# A minibinder against a protein kinase domain-containing protein

The binder covers a surface of this kinase domain made of short helices and the loops between them. It offers aromatic rings, prolines and exposed backbone groups, with a mix of acidic and basic side chains nearby.

Target sequence: MKKRNNSQNLIMLKHDFASHIEDLKCATKPRSEALGRHLWTCTIDADFYWLKFHLPNVHAQSEQDFLHELQFYEDITYKKANWLLPFKIIEGRTISQQTQFQGKVLVLPDTECWFDDLDQKQNLKNINEKIYLALVKLAELHELGWIHGDIKKEHFRKFKQELYLIDFEKTRLISSPDPITDATPRYMAPELFHGANKTVQSDLYALGIVLYEWLTQTRLQANSYHEWAVLHCQKLNVELPSSFQIFLPLLSGLLQKQQQNRFSNVHEAINCLKALST

Starting binder, 72 residues: MTKEELLELFESDMEKLLAEAEASGLGSPEEVKSTIRRAIMIERHYTANIAVVEKGVEIKPGDADLDPFDDD

Modelled complex:
């Protein structure tokens, strides 16, 4: 029999979840707190959990982004219950009487970064598999009808040997694009700097940047919004270390500056990756 | 970065956008819409960063990112 309960966090099944919370601790970064976002940690039966919530009336856009993410978790659970990390959405007042615990709290288990530091002993097969699984996870999201809209390294998470996406604050239906885009300039496809809508292809470009920075062990830098636009629209050249040259066709296809020349969808990128491993 | 430095970057980026718009001549409704959308995106970027520094939080050069889940 499949171990269905082992792939789900059993603590997340308790109807009395909040009464078991211990070691409540603020982990909010000052930059996030300035916009009203709170990130706290706790333990339940010695396991670590993250508590994400938002203060109302501090920064309207960030507040709406958080509420959008809560709705996304409910909508996806209805359609595909096991696609998401185990989670709970609970009332903050059940956790603490402190003033910042007003409204709903998203509870997630502690996870590890999927794209960790490259191990010098790690072979190309292991790297290929990590890339493949990330592409598959993104394809599954797109097949559910959603653009992630905020692909970055930190949003690929490892939990119980499985890969999950997080941070759904910027998700959009493929069928209902938003003409005004709010995205992280480091990961923005060239067409987004010119006011184009987010698409499955802008998610692919952002993943291309994640893979580029990972495989090169670099962090792209720019000092203004315009400099980011110049970097993505003009200056970025896809160059990989000699040991990773086999991935160059994949990276080149993901990072095409002209949208019409980029992979049309994630499946084209997956097919490209499969051809490289033969 | 200070609020003043962010405002200077905002004005500089807007001047570049305006120069591009003047050079193109804005000959179609689509070009006008694109220019307006770009201006809004630039404004949103700097306004969010200014809100952060107004709360006394330091932003370093090249760190004009608004992700509250920047875990590392």
């Amino acid at each position: 029999m499949k171990k269905r309960n082992n792939s789900q966090n059993l603590i997340m099944l308790k109807h009395d979840f909040a009464s078991h919370i211990e070691d409540l601790k603020c982990a909010t970064k000052p930059r996030s707190e300035a916009l009203g976002r709170h990130l706290w940690t706790c333990t339940i039966d010695a396991d670590f959990y993250w508590l994400k919530f938002h203060l109302p009336n501090v920064h309207a856009q960030s507040e709406q982004d958080f509420l959008h993410e809560l709705q996304f978790y409910e909508d996806i659970t209805y359609k595909k219950a096991n696609w998401l990390l185990p989670f709970k959405i609970i009332e903050g007042r059940t956790i603490s009487q402190q003033t910042q615990f007003q409204g709903k709290v998203l509870v997630l288990p502690d996870t590890e970064c999927w794209f960790d530091d490259l191990d010098q002993k790690q072979n190309l097969k292991n790297i290929n598999e990590k890339i493949y699984l990330a592409l598959v996870k993104l394809a599954e999201l797109h097949e559910l009808g959603w653009i992630h809209g905020d692909i970055k390294k930190e949003h690929f998470r490892k939990f119980k040997q499985e890969l999950y996406l997080i941070d759904f604050e910027k998700t959009r239906l493929i069928s209902s694009p938003d003409p005004i885009t709010d995205a992280t300039p480091r990961y923005m496809a060239p067409e987004l700097f010119h006011g184009a809508n987010k698409t499955v292809q802008s998610d692919l470009y952002a993943l291309g940047i994640v893979l580029y920075e990972w495989l090169t062990q670099t962090r792209l830098q720019a000092n203004s919004y315009h400099e980011w636009a110049v970097l993505h629209c003009q200056k970025l050249n896809v160059e990989l270390p000699s040991s990773f040259q086999i991935f160059l066709p994949l990276l080149s296809g993901l990072l095409q500056k002209q949208q019409q020349n980029r992979f049309s969808n994630v499946h084209e990128a997956i097919n490209c990756l499969k051809a490289l491993s033969t | 970065m200070t609020k003043e430095e962010l405002l200077e970057l905002f004005e500089s980026d807007m001047e570049k956008l305006l120069a591009e718009a003047e050079a193109s001549g804005l000959g179609s409704p689509e070009e006008v819409k694109s220019t307006i959308r770009r201006a809004i995106m630039i404004e949103r970027h700097y306004t969010a960063n200014i809100a952060v520094v107004e709360k006394g939080v330091e932003i370093k050069p090249g760190d004009a990112d608004l992700d509250p889940f920047d875990d590392d």

The binder's first helix lies against target Ser224 and His226. Its second helix runs past target Phe193, His194, Ile180, Pro185 and Tyr225 to Arg31, Ala34 and Leu35, and an acidic tail follows. All structures and binding outcomes here are computational estimates, and none has been measured. Each step mutates the baseline, the best binder so far.

## The tail and the loop leading into it

In step 1, Asp70Ser is predicted to be binding-neutral. Binder Asp70 sits near the like charge of target Glu154, which the serine hardly reaches. Removing a repulsion might be expected to help, but the binder also shifts position and no net benefit appears. The aspartate stays.

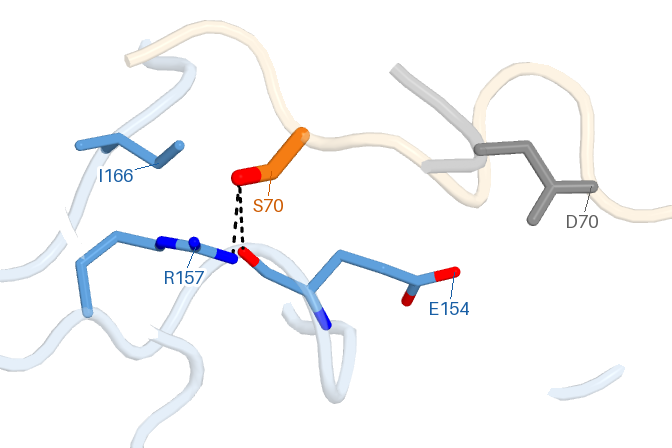
Asp70Ser near target Glu154, Arg157 and Ile166, with the old side chain in gray (overlaid on the new pose), the new one in orange and target residues in blue. Throughout, dashed lines are the polar contacts of just the one model drawn; only those that persist from model to model count as bonds in the text.

For step 2, the expectation is that Val57Trp weakens binding. The valine, just past the second helix, rests against target Pro30 and Arg31. Tryptophan keeps only Pro30, and binder Val52 loses target Ala34, although binder Asp72 picks up target Glu154. The large ring probably fits this corner poorly, and it is dropped.

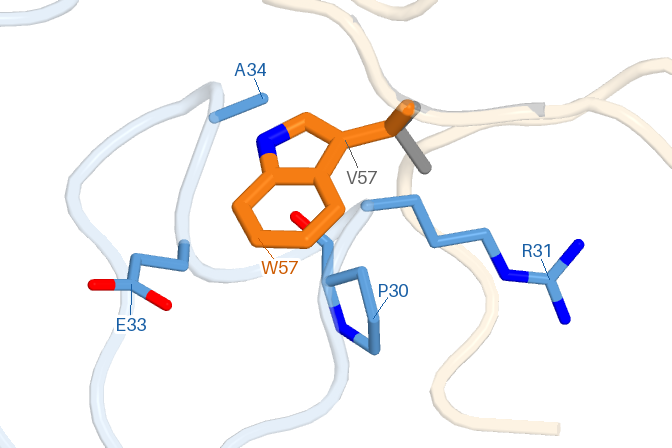
Val57Trp with target Pro30, Arg31, Glu33 and Ala34.

## The second helix and its neighbouring loop

Following Arg38Gln in step 3, the modelled complex is about equally stable. Both side chains lie against target Phe193 and His194, suggesting that this contact needs a long side chain more than a charge. Binder Leu9 loses target Ser224, and the baseline is unchanged.

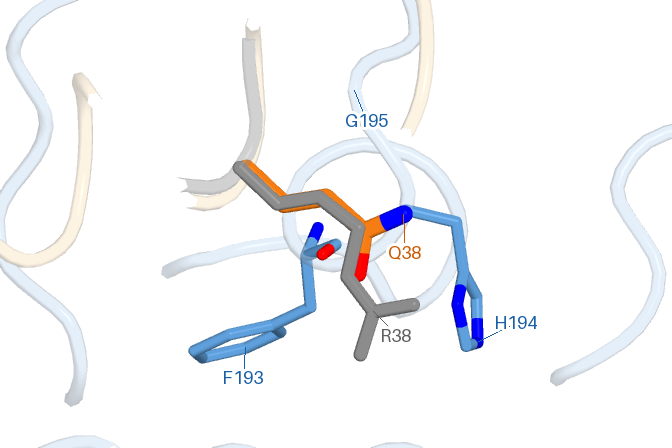
Arg38Gln with target Phe193, His194 and Gly195.

In step 4, His45Glu/Phe69Asp is a large predicted loss for binding. Glutamate still meets target Pro185 and Tyr225, as the histidine does, but puts a charge against two rings. In the tail, Phe69 only grazes target Asp167, and its replacement only grazes target Ser32 and Leu39. Burying a carboxylate or adding acid to an already acidic tail could each be costly. Neither mutation is kept.

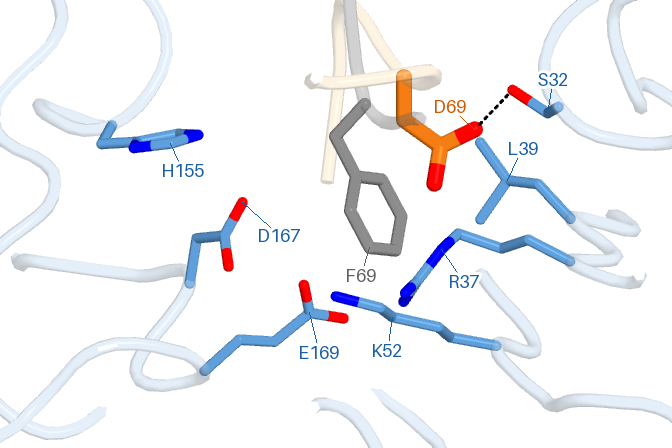
Phe69Asp with target Ser32, Arg37, Leu39, Lys52 and Asp167 among the surrounding residues.

The prediction for step 5 is that Val52Ala/Asp63Lys weakens binding sharply. Binder Val52 nestles against target Arg31, Ala34 and Leu35, whereas alanine reaches only Arg31. Position 63 goes from brushing target Arg31 to brushing target Arg219, and the binder settles differently. Lost nonpolar packing is a plausible cause, though the charge reversal may contribute. The pair is discarded.

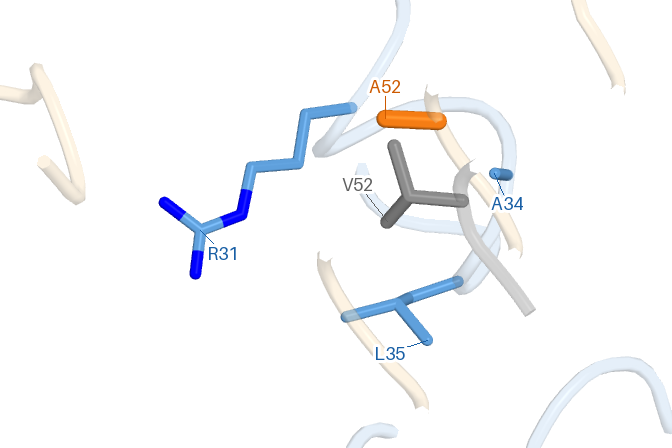
Val52Ala with target Arg31, Ala34 and Leu35.

Following His45Tyr/Val52Ile in step 6, the complex is predicted to be more stable. Both positions keep their partners: binder Tyr45 lies on target Pro185 and Tyr225, and binder Ile52 on target Arg31, Ala34 and Leu35. The larger side chains may fill these patches better, but their contributions cannot be separated. Binder Arg44 also gains a hydrogen bond to target Gln61 and binder Pro61 meets target Asn223, while binder Arg37 leaves target Pro179. This design becomes the baseline.

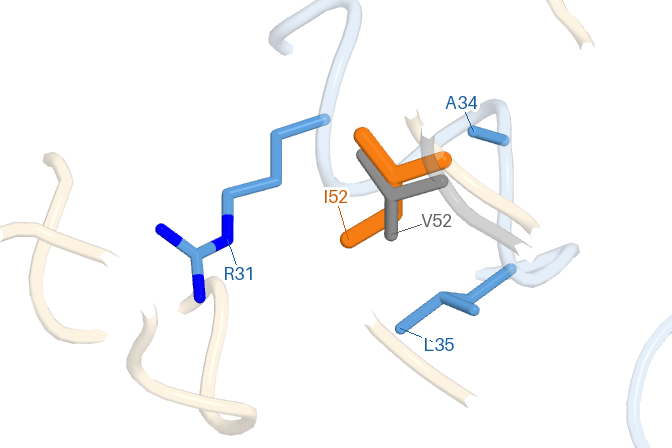
Val52Ile with target Arg31, Ala34 and Leu35.

In step 7, Ala51Ile is binding-neutral in the model. The alanine scarcely reaches target Leu35, while isoleucine presses against it and target His59. Other contacts rearrange, including a regained hydrogen bond from binder Lys55 to the target's Ala34 backbone. The added contact brings no clear advantage, so the alanine remains.

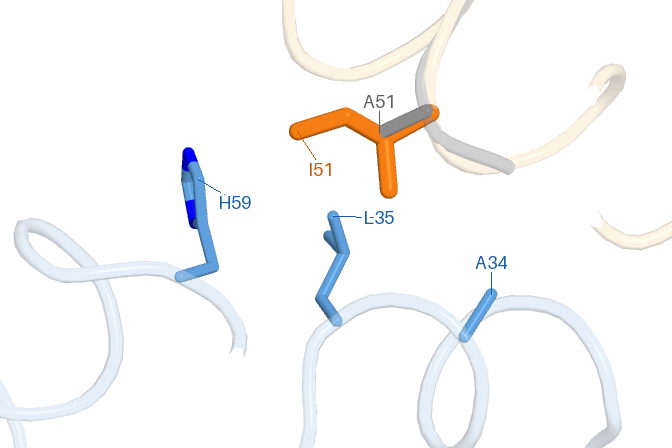
Ala51Ile with target Ala34, Leu35 and His59.

The expectation for step 8 is that Tyr46Phe/Asp72Glu greatly weakens binding. Binder Tyr46 rests on target Tyr225 and hydrogen-bonds to its backbone. Phenylalanine lacks the hydroxyl, loses that bond and nearly loses the ring contact too. At the tail's tip, Asp72 just brushes target Lys29, while glutamate meets target His155 and approaches the like charge of target Asp167. The lost anchor and the new repulsion are both plausible causes, and neither mutation is retained.

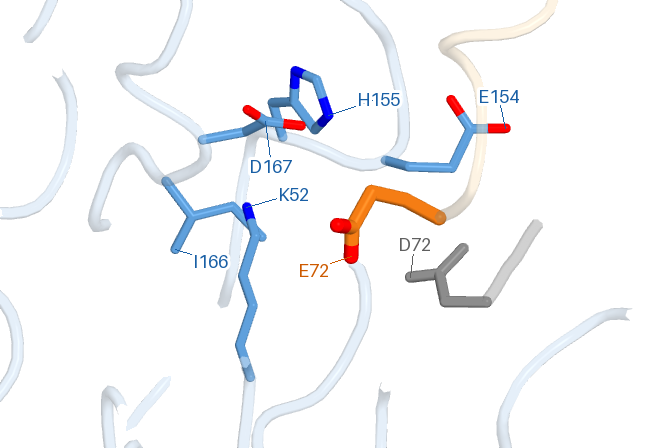
Asp72Glu near target Lys52, Glu154, His155, Ile166 and Asp167, with the old binder overlaid on the new pose.

Following Arg38Gln in step 9, now with binder Tyr45 and Ile52 present, the computed complex is again about as stable. Glutamine keeps the packing on target Phe193 and His194 and hydrogen-bonds to the backbone of His194, where arginine uses that of Phe193. Some tail contacts shuffle. The charge again seems dispensable, but the baseline keeps arginine.

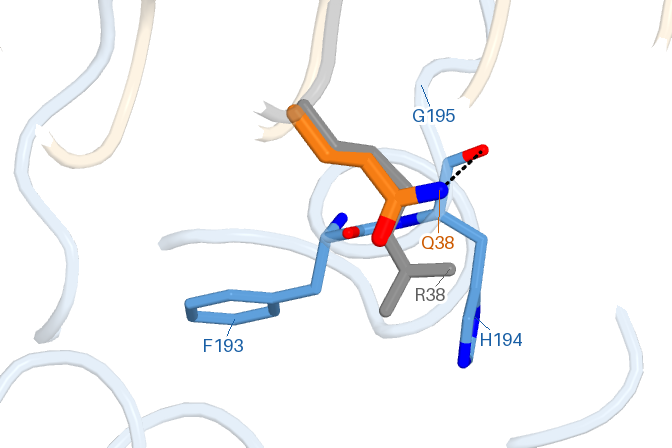
Arg38Gln with target Phe193, His194 and Gly195.

## The tail and the first helix

In step 10, Gly62Met is a predicted loss for binding. The glycine makes a backbone-to-backbone hydrogen bond with target Ala222. Methionine loses it and only skims target Gln221 and Asn223, while binder Pro61 and Asp63 also lose contacts. Binder Asp65 newly meets target Arg186 and Trp228, apparently without compensating. Glycine probably allows a close approach that a side chain prevents, and it stays.

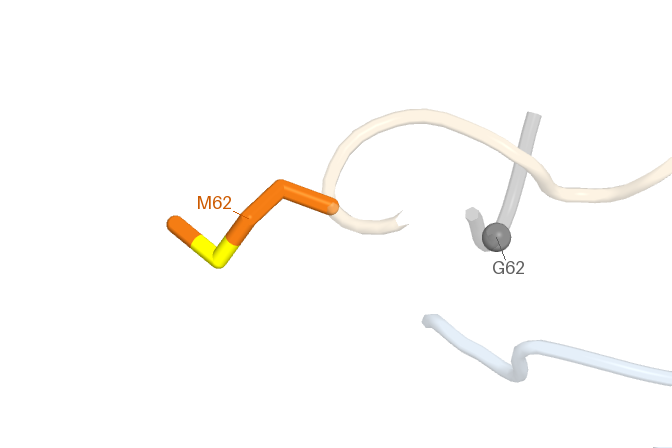
Gly62Met, with the old binder overlaid on the new pose and no target residue near enough to draw.

For step 11, the prediction is that Asp72Trp leaves binding about unchanged. The aspartate is only loosely in touch with target Lys29, and tryptophan finds no lasting partner, so the tip appears to contribute little with either. The bond from binder Arg44 to target Gln61 disappears without evident cost. The mutation is not adopted.

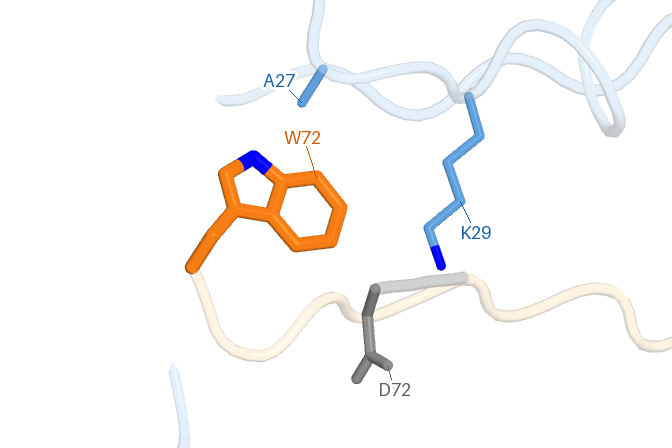
Asp72Trp with target Ala27 and Lys29.

Following Glu20Ala in step 12, the modelled complex is less stable. Neither residue at this first-helix position holds a contact with the target, so direct interactions do not explain the result. The effect may be indirect, since binder Leu9, Arg37 and Arg44 lose contacts with target Ser224, Asn197 and Ile180, respectively. Glutamate is retained.

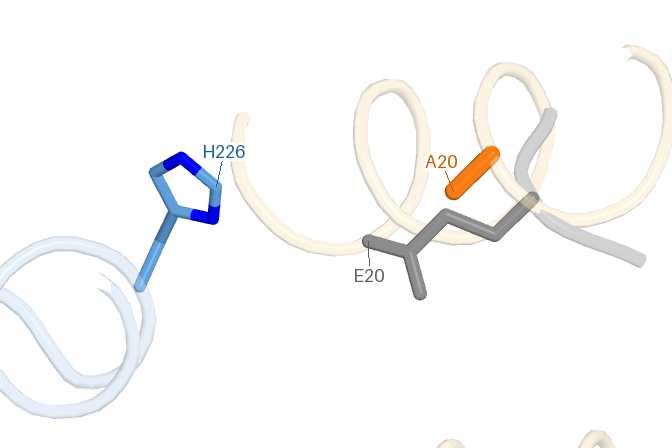
Glu20Ala with target His226.

In step 13, Gly62Val/Asp72Tyr is a computed loss for binding. Valine, like methionine, gives up the backbone bond to target Ala222. Tyrosine replaces the faint contact with target Lys29 by tucking against target Leu39, Trp50, Leu108 and Ile166, with hydrogen bonds to target Lys52, Pro109 and Thr111. Because replacing Gly62 alone is unfavorable in step 10, valine is the likelier cause, though tyrosine's own effect is unknown. Both are dropped.

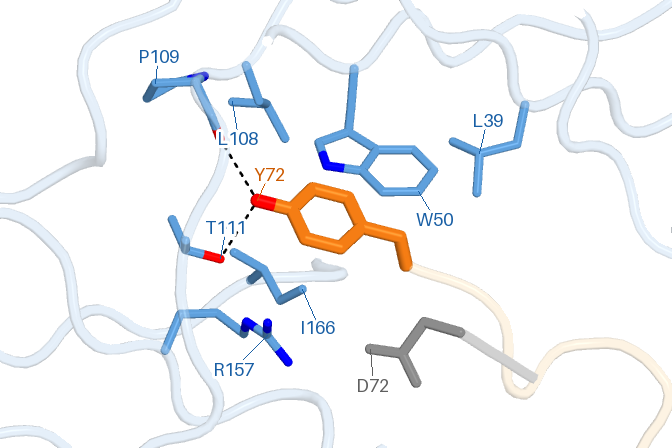
Asp72Tyr with target Leu39, Trp50, Leu108, Pro109, Thr111 and Ile166, the old binder overlaid on the new pose.

The expectation for step 14 is that Asp63Tyr/Pro68Lys weakens binding. Position 63 trades a backbone hydrogen bond with target Arg31 for a hydrogen bond to target Arg186. Binder Pro68 sits against target Ser32 and Arg37, whereas lysine loses both and nears the like charge of target Lys52. Binder Phe69 also leaves target Leu39. Repulsion and a looser tail could both matter, and the baseline stands.

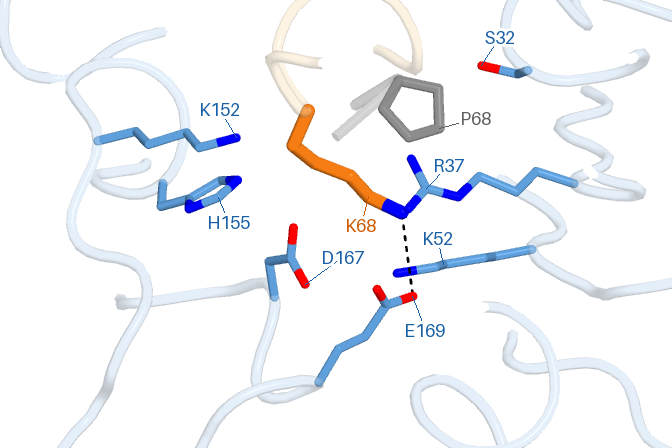
Pro68Lys with target Ser32, Arg37, Lys52, Lys152 and Asp167 among the surrounding residues.

Following Asp13Gly in step 15, the complex is predicted to be about equally stable. The aspartate, on the first helix, touches target His226 and hydrogen-bonds to its backbone. Glycine does neither, so these contacts seem to add little overall, perhaps because a polar side chain does about as well in water. Aspartate stays.

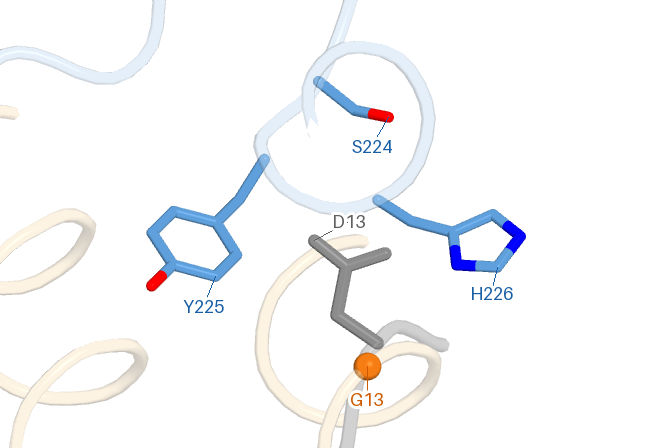
Asp13Gly with target Ser224, Tyr225 and His226.

## The second helix at the target's Ile180 loop

In step 16, Arg44Asn is a predicted gain for binding. Arginine lies along target Ile180 and Asp182, with hydrogen bonds to target Gln61 and the Ile180 backbone. The shorter asparagine bonds to the target's Thr181 backbone instead. Binder Ile40 moves from target Ile180 to Thr181, binder Met41 takes up Ile180, and binder Arg37 regains target Pro179 while losing Asn197. A compact side chain may let the helix seat better against this loop. The mutation joins the baseline.

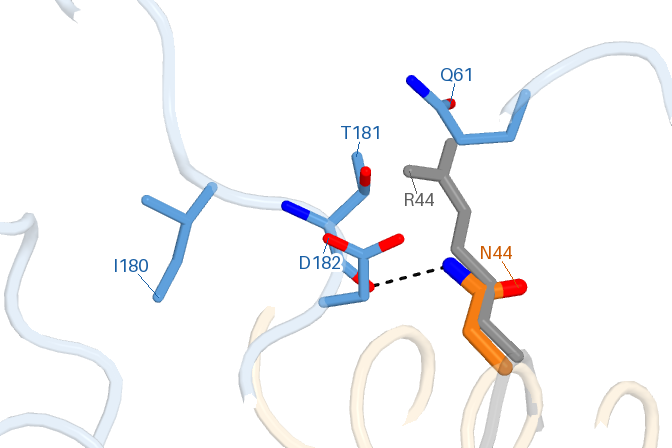
Arg44Asn with target Gln61, Ile180, Thr181 and Asp182.

## What the target wants

The best design overall carries Arg44Asn/His45Tyr/Val52Ile. It is predicted to bind better than the starting binder, with a confidently modelled interface.

Final binder: MTKEELLELFESDMEKLLAEAEASGLGSPEEVKSTIRRAIMIENYYTANIAIVEKGVEIKPGDADLDPFDDD

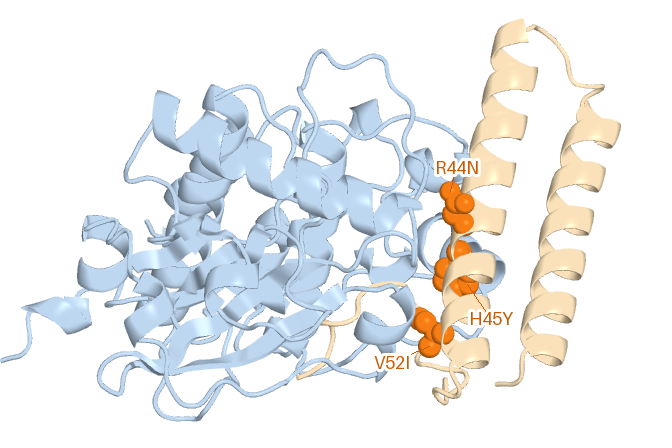
The final complex, with the target in pale blue, the binder in pale orange and side chains that differ from the start as orange spheres.

The predictions favor an interface carried by the binder's second helix. Its Ile40 and Met41 cover the target loop around Thr181, and position 44 does better with a short amide that bonds to that loop's backbone. Binder Ile42, Tyr45 and Tyr46 gather around target Tyr225. Paired mutations suggest an aromatic ring at 45, a tyrosine with its hydroxyl at 46, and a branched nonpolar side chain at 52 against target Ala34 and Leu35.

Beyond the helix, the models prefer valine to tryptophan at binder position 57 and glycine at 62, and they favor keeping Glu20 despite its lack of direct contact. Binder positions 13, 38, 51, 70 and 72 each tolerate a single substitution without predicted gain. Shrinking position 52, removing the hydroxyl at 46, or placing acid at 45 or 69 or lysine at 63 or 68 is best avoided, though each is tested only alongside another mutation.